Engineer: The target is a short chain dehydrogenase from Saliniramus fredricksonii.

Target sequence: MAEFAGRAGGIDAVFAKAGMGLSAPGTDAGDPEEWERMVRVNVLGVLWTVKAAMPHLKQRVGHLLLTGSAAGRRHIPGSVYGASKWFVHGYGGNLSEEMKLFGGRCTIIAPGMVDTPFFDEPKPDKLKPEDVARAALFALDSDPRCGVNEIFLMPTQ

Starting nanobody: QVQLVESGGGLVQAGGSLRLSCAASGRTSSIYAMGWFRQAPGKEREFVAAIIWIGGRTYYADSVKGRFTISRDNAKNTVYLQMNSLKPEDTAVYYCAATDLGITLLDVEELYAYWGQGTQVTVSS

In silico complex, binder last:
């Protein structure tokens, strides 16, 4: 019952919590130093975190959740940030195959816009953190024979 | 960066109760789960309890089940550990910890990135 650990924390502020966003869109207006920090957080940070967790995941036959994004599934003009999410989706898919070798699972939760306190103004017609949390819990509560590899969520508006 | 500050420790008689608090500040929106670990003199640090921030699902070490309750106050970014029916063997430094890693292994201390300074709990016979 409670022994299935729920896993949805950092998802409620996806743009801020799942990584670092960028202050300006596009290649022309982008700041290369900001890009470097973003890649360190969104790409290398994921690699380092998973590397640290892997021995434990193998020993305990664990389940890993990664925060993707709609920006990792859509081509968005000017979205250098989005490229970092394409990396997460590619790596997470490969992780699912890698972890399958010991019965472990990797799930990517990929939301669109989520109404969180990190935005300067409320976004009442967008996803809520609760929507993302419910998706994450669905994956974590699935029978071990069932690999929920990705859950993609978009606001209807 | 997330900073964690524990409070509420102290001296209590066996059978008594204490409530520990852990206030989180900084980039708290990245927190996936928070938990409590404890370390008695001369022993390894051990898992006590954890709570997943969204949804509030809780997990307990067998040694504290039924006596300790972990809870959260989202508005205050604070996690509480209500410790009832305290025993001398509960004497330890209690550490609050947080992880931004979505994972099922909430009792593995190596997977917690952020740690408080600890608060002493002493249970006298």
């Amino acid at each position: 019952m409670a022994e299935f650990a729920g896993r949805a924390g950092g998802i409620d502020a996806v743009f801020a919590k799942a990584g670092m966003g960028l202050s300006a869109p596009g290649t022309d207006a982008g700041d290369p130093e900001e890009w470097e920090r973003m890649v360190r957080v969104n790409v290398l940070g994921v690699l380092w975190t998973v590397k640290a967790a892997m021995p434990h995941l193998k020993q305990r036959v664990g389940h890993l959740l990664l925060t993707g994004s709609a920006a990792g599934r859509r081509h968005i003009p000017g979205s250098v940030y989005g490229a970092s999410k394409w990396f997460v989706h590619g790596y997470g898919g490969n992780l699912s195959e890698e972890m399958k070798l010991f019965g472990g699972r990797c799930t990517i939760i990929a939301p669109g816009m989520v109404d969180t306190p990190f935005f300067d103004e409320p976004k009442p017609d967008k996803l809520k953190p609760e929507d993302v949390a419910r998706a994450a819990l669905f994956a974590l509560d699935s029978d071990p024979r069932c690999g929920v590899n990705e859950i993609f969520l978009m606001p209807t508006q | 960066q997330v900073q964690l500050v524990e409070s509420g420790g102290g001296l209590v008689q066996a059978g008594g109760s204490l409530r520990l608090s852990c206030a989180a500040s900084g980039r708290t929106s990245s927190i996936y789960a928070m938990g409590w670990f404890r370390q008695a003199p001369g022993k390894e640090r051990e898992f006590v309890a954890a709570i997943i921030w969204i949804g509030g699902r809780t997990y307990y070490a067998d040694s504290v089940k039924g006596r300790f309750t972990i809870s959260r106050d989202n508005a205050k970014n604070t996690v509480y550990l209500q410790m009832n029916s305290l025993k001398p063997e509960d004497t330890a430094v209690y550490y609050c910890a947080a992880t931004d890693l979505g994972i099922t292994l909430l009792d593995v201390e190596e997977l917690y990135a952020y740690w408080g300074q600890g608060t002493q709990v002493t249970v006298s016979s």

Analyst: All structures and binding effects discussed here are computed, not measured.

Engineer: The first mutant is S30D/G102S. The binder's Ser30 in CDR1 has no steady contact, while Gly102 in CDR3 makes a backbone-to-backbone hydrogen bond with target Leu65. What happens?

Analyst: It ranks worse than the start, which remains the reference. No reliable pose emerges. A side chain at 102 may obstruct the backbone pairing, though either edit could be responsible.

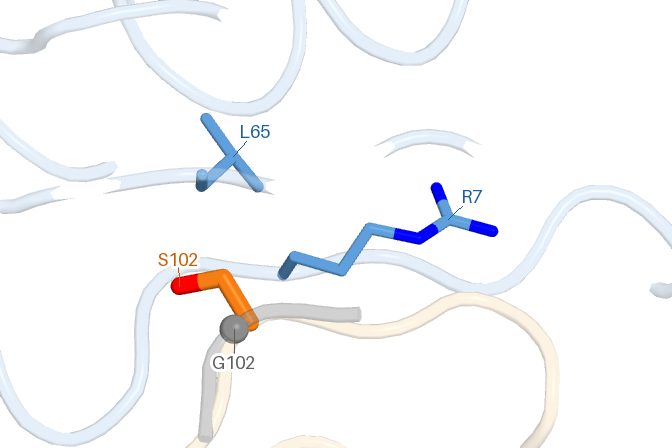
G102S laid onto the starting pose, with the old residue gray, the new orange, and target Arg7 and Leu65 blue. Each close-up shows one of several predicted models, with close polar atoms joined by dashes; the discussion ignores those that don't recur across predictions.

Engineer: What about S29V/L105F? Ser29 in CDR1 grazes target Asp12, Ala13 and Phe118; Leu105 in CDR3 rests against target His56, Leu57 and Arg60.

Analyst: This mutant outperforms in silico and becomes the reference. In a shifted pose, Phe105 keeps those helix contacts, Val29 packs against target Phe118, and binder Leu111 reaches target Ala52. Added nonpolar contact may explain the gain.

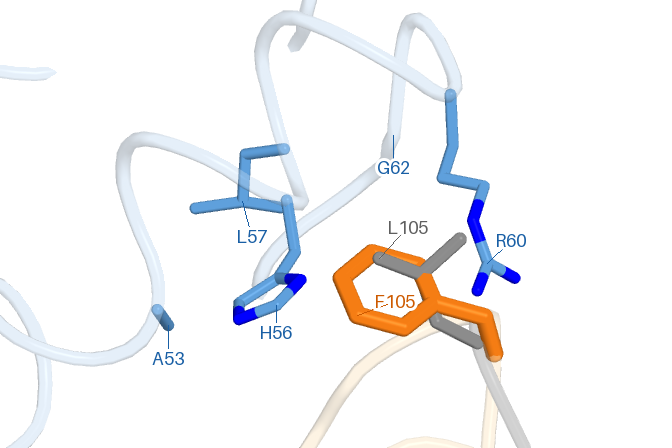
L105F beside target His56, Leu57 and Arg60.

Engineer: And L111V? That CDR3 leucine lies against target Ala52 and Ala53.

Analyst: It is predicted to be very harmful, and the binder cannot be placed confidently. Valine is probably too short to cover those small alanines.

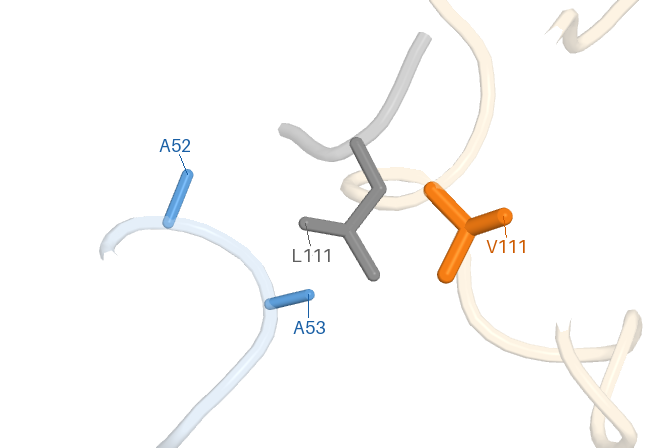
L111V beside target Ala52 and Ala53.

Engineer: How does G102F fare, replacing the glycine bonded to target Leu65?

Analyst: It comes out behind in the prediction, with no dependable pose. A ring probably cannot fit where the two backbones meet.

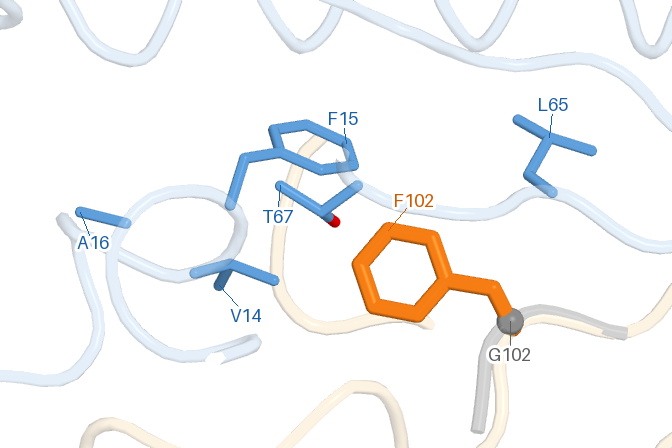
G102F near target Val14, Phe15 and Leu65.

Engineer: Take D100G/I103V, in CDR3. Asp100 brushes target Lys17, and Ile103 leans on target Leu57.

Analyst: The pair underperforms in silico. The binder sits differently, and neither new residue holds a steady contact. Glycine may loosen the loop, or valine may lack the reach.

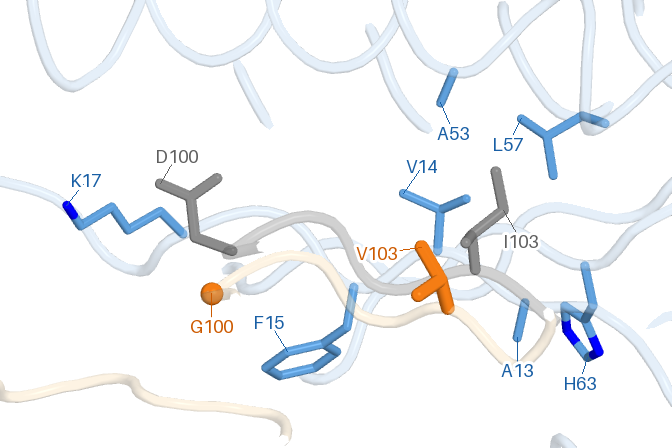
D100G/I103V with target Lys17 and Leu57.

Engineer: What of G26V/L101I/F105V? Gly26 in CDR1 has no stable partner, Leu101 in CDR3 touches target Thr49 and Leu64, and Phe105 covers target His56, Leu57 and Arg60.

Analyst: It ranks far better and is the new reference. Val26 meets target Gly10, Ile101 keeps only Thr49, and Val105 retains all three partners. As the pose shifts, binder Val29 and Ile31 form backbone hydrogen bonds with Gly10, and Ile31 packs against target Ile11, while contacts with target Phe118 and Ala52 disappear. Engaging the Gly10 loop plausibly helps, but no single edit can take the credit.

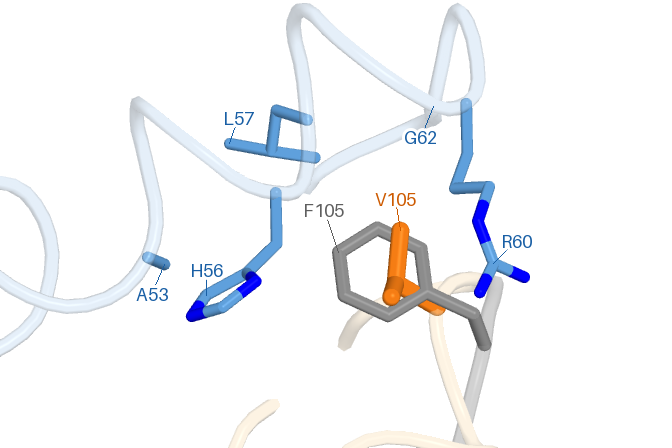
F105V beside target His56, Leu57 and Arg60.

Engineer: What does G102F do in this reference, where the glycine still pairs with target Leu65?

Analyst: The edit is predicted to be severely damaging. Again no trustworthy pose appears, suggesting this backbone pairing leaves little room for a side chain.

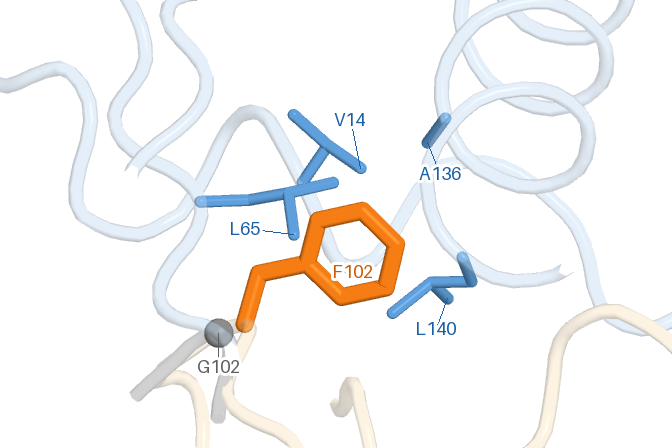
G102F near target Val14, Leu65 and Leu140.

Engineer: Consider W53V/L111I. Trp53 in CDR2 packs against target Ile11 and hydrogen-bonds to its backbone; Leu111 now touches target Ala53 and His56.

Analyst: That comes out far behind in the prediction. Val53 still touches Ile11, but its side chain cannot donate a hydrogen bond, and Ile111 has no lasting contact. The binder shifts toward target Phe15 with its Tyr32 and Ile54, while Val26 and Val29 release target Gly10. Losing either the indole or leucine's shape could be to blame.

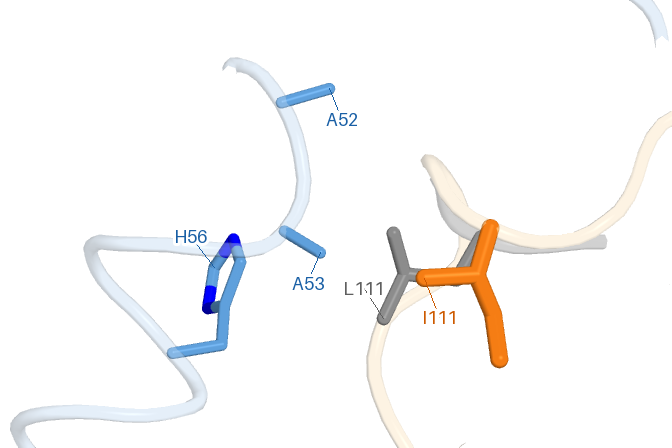
L111I beside target Ala53 and His56.

Engineer: And I103V alone, at the contact with target Leu57?

Analyst: It ranks far worse. Valine still reaches Leu57, but the pose moves and CDR1 loses contacts with target Gly10 and Phe15. Isoleucine's extra carbon may help seat the whole binder.

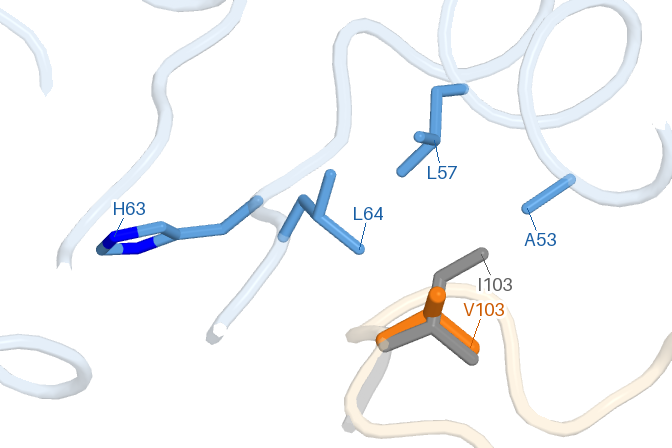
I103V among target Ala53, Leu57 and Leu64.

Engineer: How about Y32F? This CDR1 tyrosine rests on target Ala13.

Analyst: It is predicted to be helpful and joins the reference. Phe32 nestles against target Phe15 and Leu140, while binder Ser30 leaves Phe15. Without its hydroxyl, the ring probably suits this hydrophobic patch better.

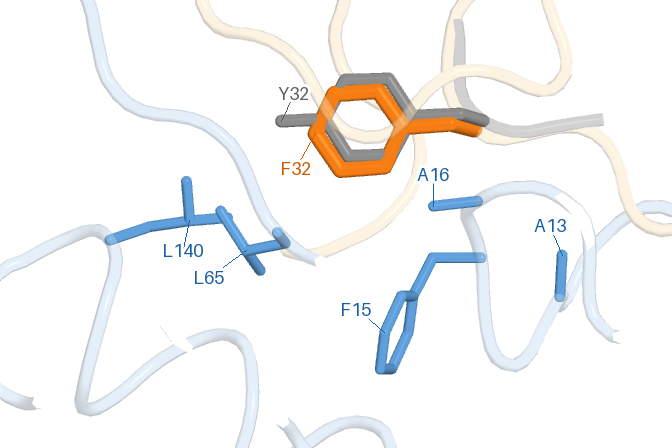
Y32F with target Ala13, Phe15 and Leu140.

Engineer: F32L/L111V changes that ring, on target Phe15 and Leu140, and the leucine on target Ala53 and His56. The result?

Analyst: It underperforms heavily in silico. Leu32 touches target Val14 instead, and Val111 keeps only Ala53. The shifted pose also breaks binder Asp100's salt bridge with target Lys17. Both smaller side chains may underfill their sites.

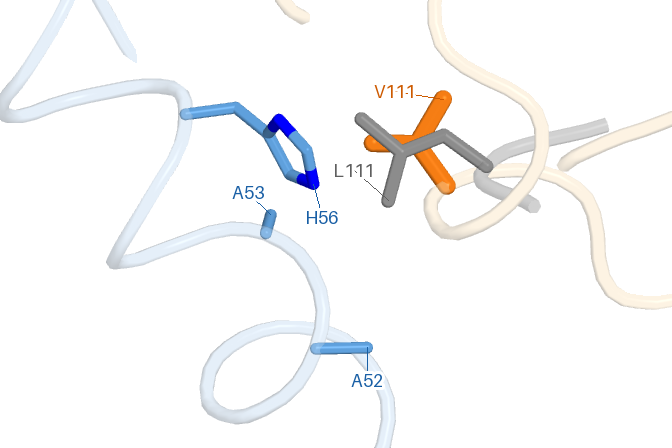
L111V near target Ala53 and His56.

Engineer: What about I101W/T104S/V108Q, all in CDR3? Ile101 touches target Thr49, Thr104 packs and hydrogen-bonds with target His63, and Val108 meets target His56.

Analyst: Together they are predicted to be very damaging. The pose shifts, yet Trp101 adds target Ala16, Lys17 and Leu64, Ser104 preserves the His63 interactions, and Gln108 gains a hydrogen bond to His56. These contacts do not explain the decline.

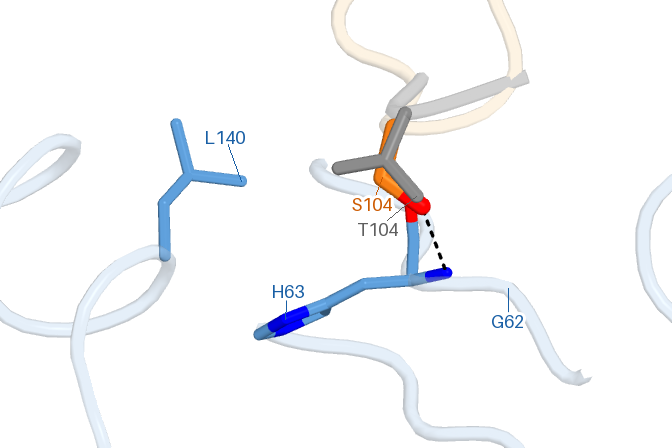
T104S beside target Gly62 and His63.

Engineer: And I101V, at that same contact with target Thr49?

Analyst: This one ranks worse. Val101 holds Thr49, but binder Leu111 loses target His56. The smaller residue perhaps supports CDR3 less well.

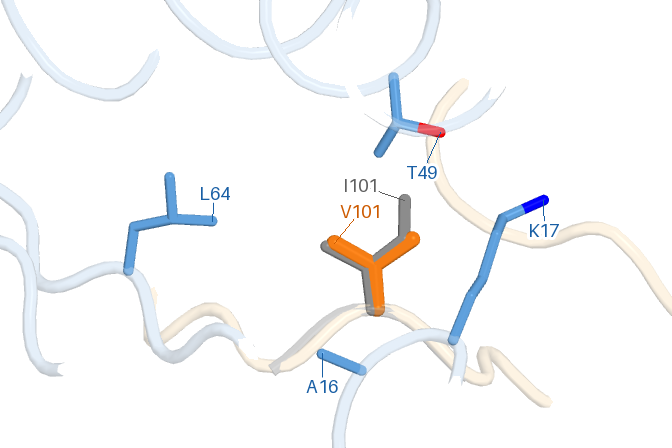
I101V near target Thr49 and Leu64.

Engineer: Take V29F/V105L. Val29 now only skims target Gly10, and Val105 sits against target His56, Leu57 and Arg60.

Analyst: The prediction puts it far behind. Phe29 finds target Thr116, while Leu105 trades Leu57 and Arg60 for target Asp12 and Val14. Binder Phe32 also loses target Leu140. Extra bulk may displace the binder, though leucine fits the helix site in the starting design.

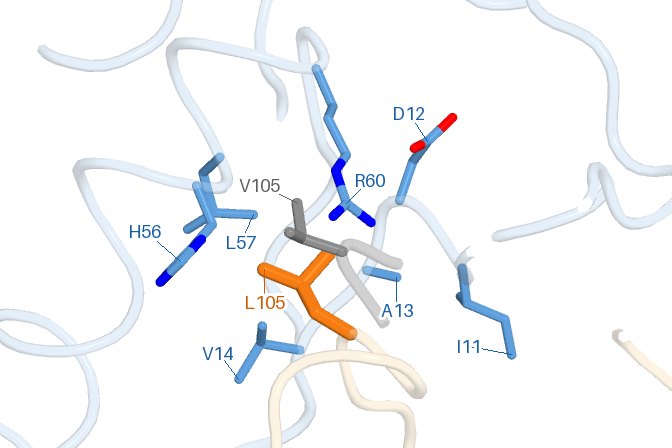
V105L with target Asp12, Val14, His56, Leu57 and Arg60.

Engineer: How does V29F/F32Y/I52F fare? Val29 grazes target Gly10, Phe32 contacts target Phe15 and Leu140, and Ile52 in CDR2 brushes Leu140.

Analyst: It ranks far worse, so the reference stands. None of the new residues keeps steady contact, and binder Ile31 and Trp53 slip off target Ile11. Added bulk or the restored hydroxyl may unseat these loops.

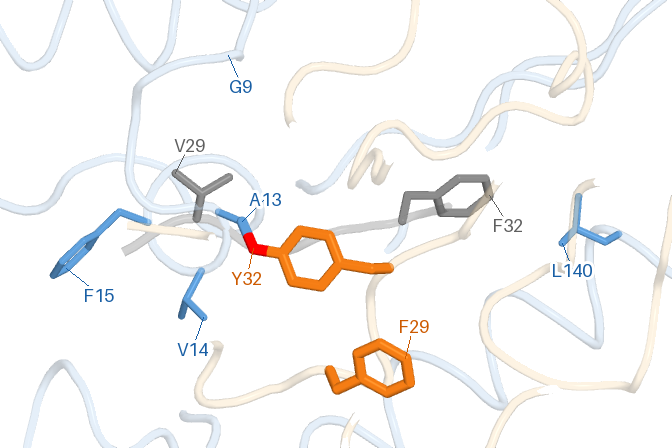
V29F/F32Y near target Ala13, Phe15 and Leu140.

Engineer: Which design is best overall?

Analyst: The one carrying G26V/S29V/Y32F/L101I/L105V, which ranks far better than the start and has a confidently predicted interface.

Its sequence: QVQLVESGGGLVQAGGSLRLSCAASVRTVSIFAMGWFRQAPGKEREFVAAIIWIGGRTYYADSVKGRFTISRDNAKNTVYLQMNSLKPEDTAVYYCAATDIGITVLDVEELYAYWGQGTQVTVSS

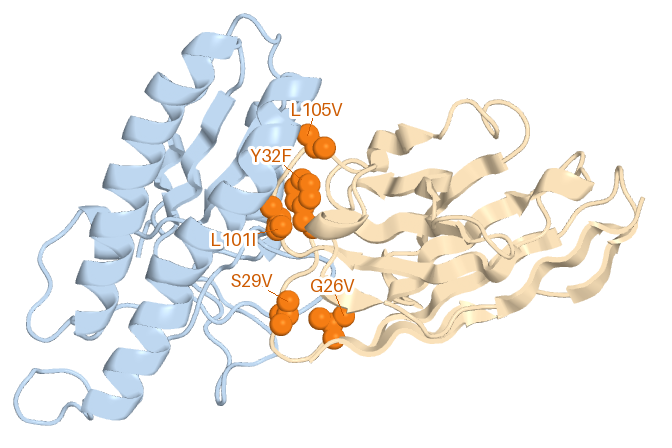
The final complex, with the target pale blue, the binder pale orange, and side chains that differ from the start as orange spheres.

Engineer: What does this target want from a binder?

Analyst: The predictions favor a CDR3 whose Gly102 and Thr104 pair with the target's strand at Leu65 and His63. Around them, aliphatic Ile101, Ile103, Val105, Val108 and Leu111 cover the target helix from Thr49 to Arg60. Binder Ile31 and Trp53 meet target Ile11, and position 32 does best with a nonpolar ring against target Phe15 and Leu140. Binder Arg57, Asp100 and Asp107 form modelled salt bridges with target Asp141, Lys17 and Arg60, respectively.

The predictions disfavor a side chain at 102, trimming 101, 103 or 111 to valine, and the combinations containing Phe29. Fit appears to matter more than bulk or extra contacts.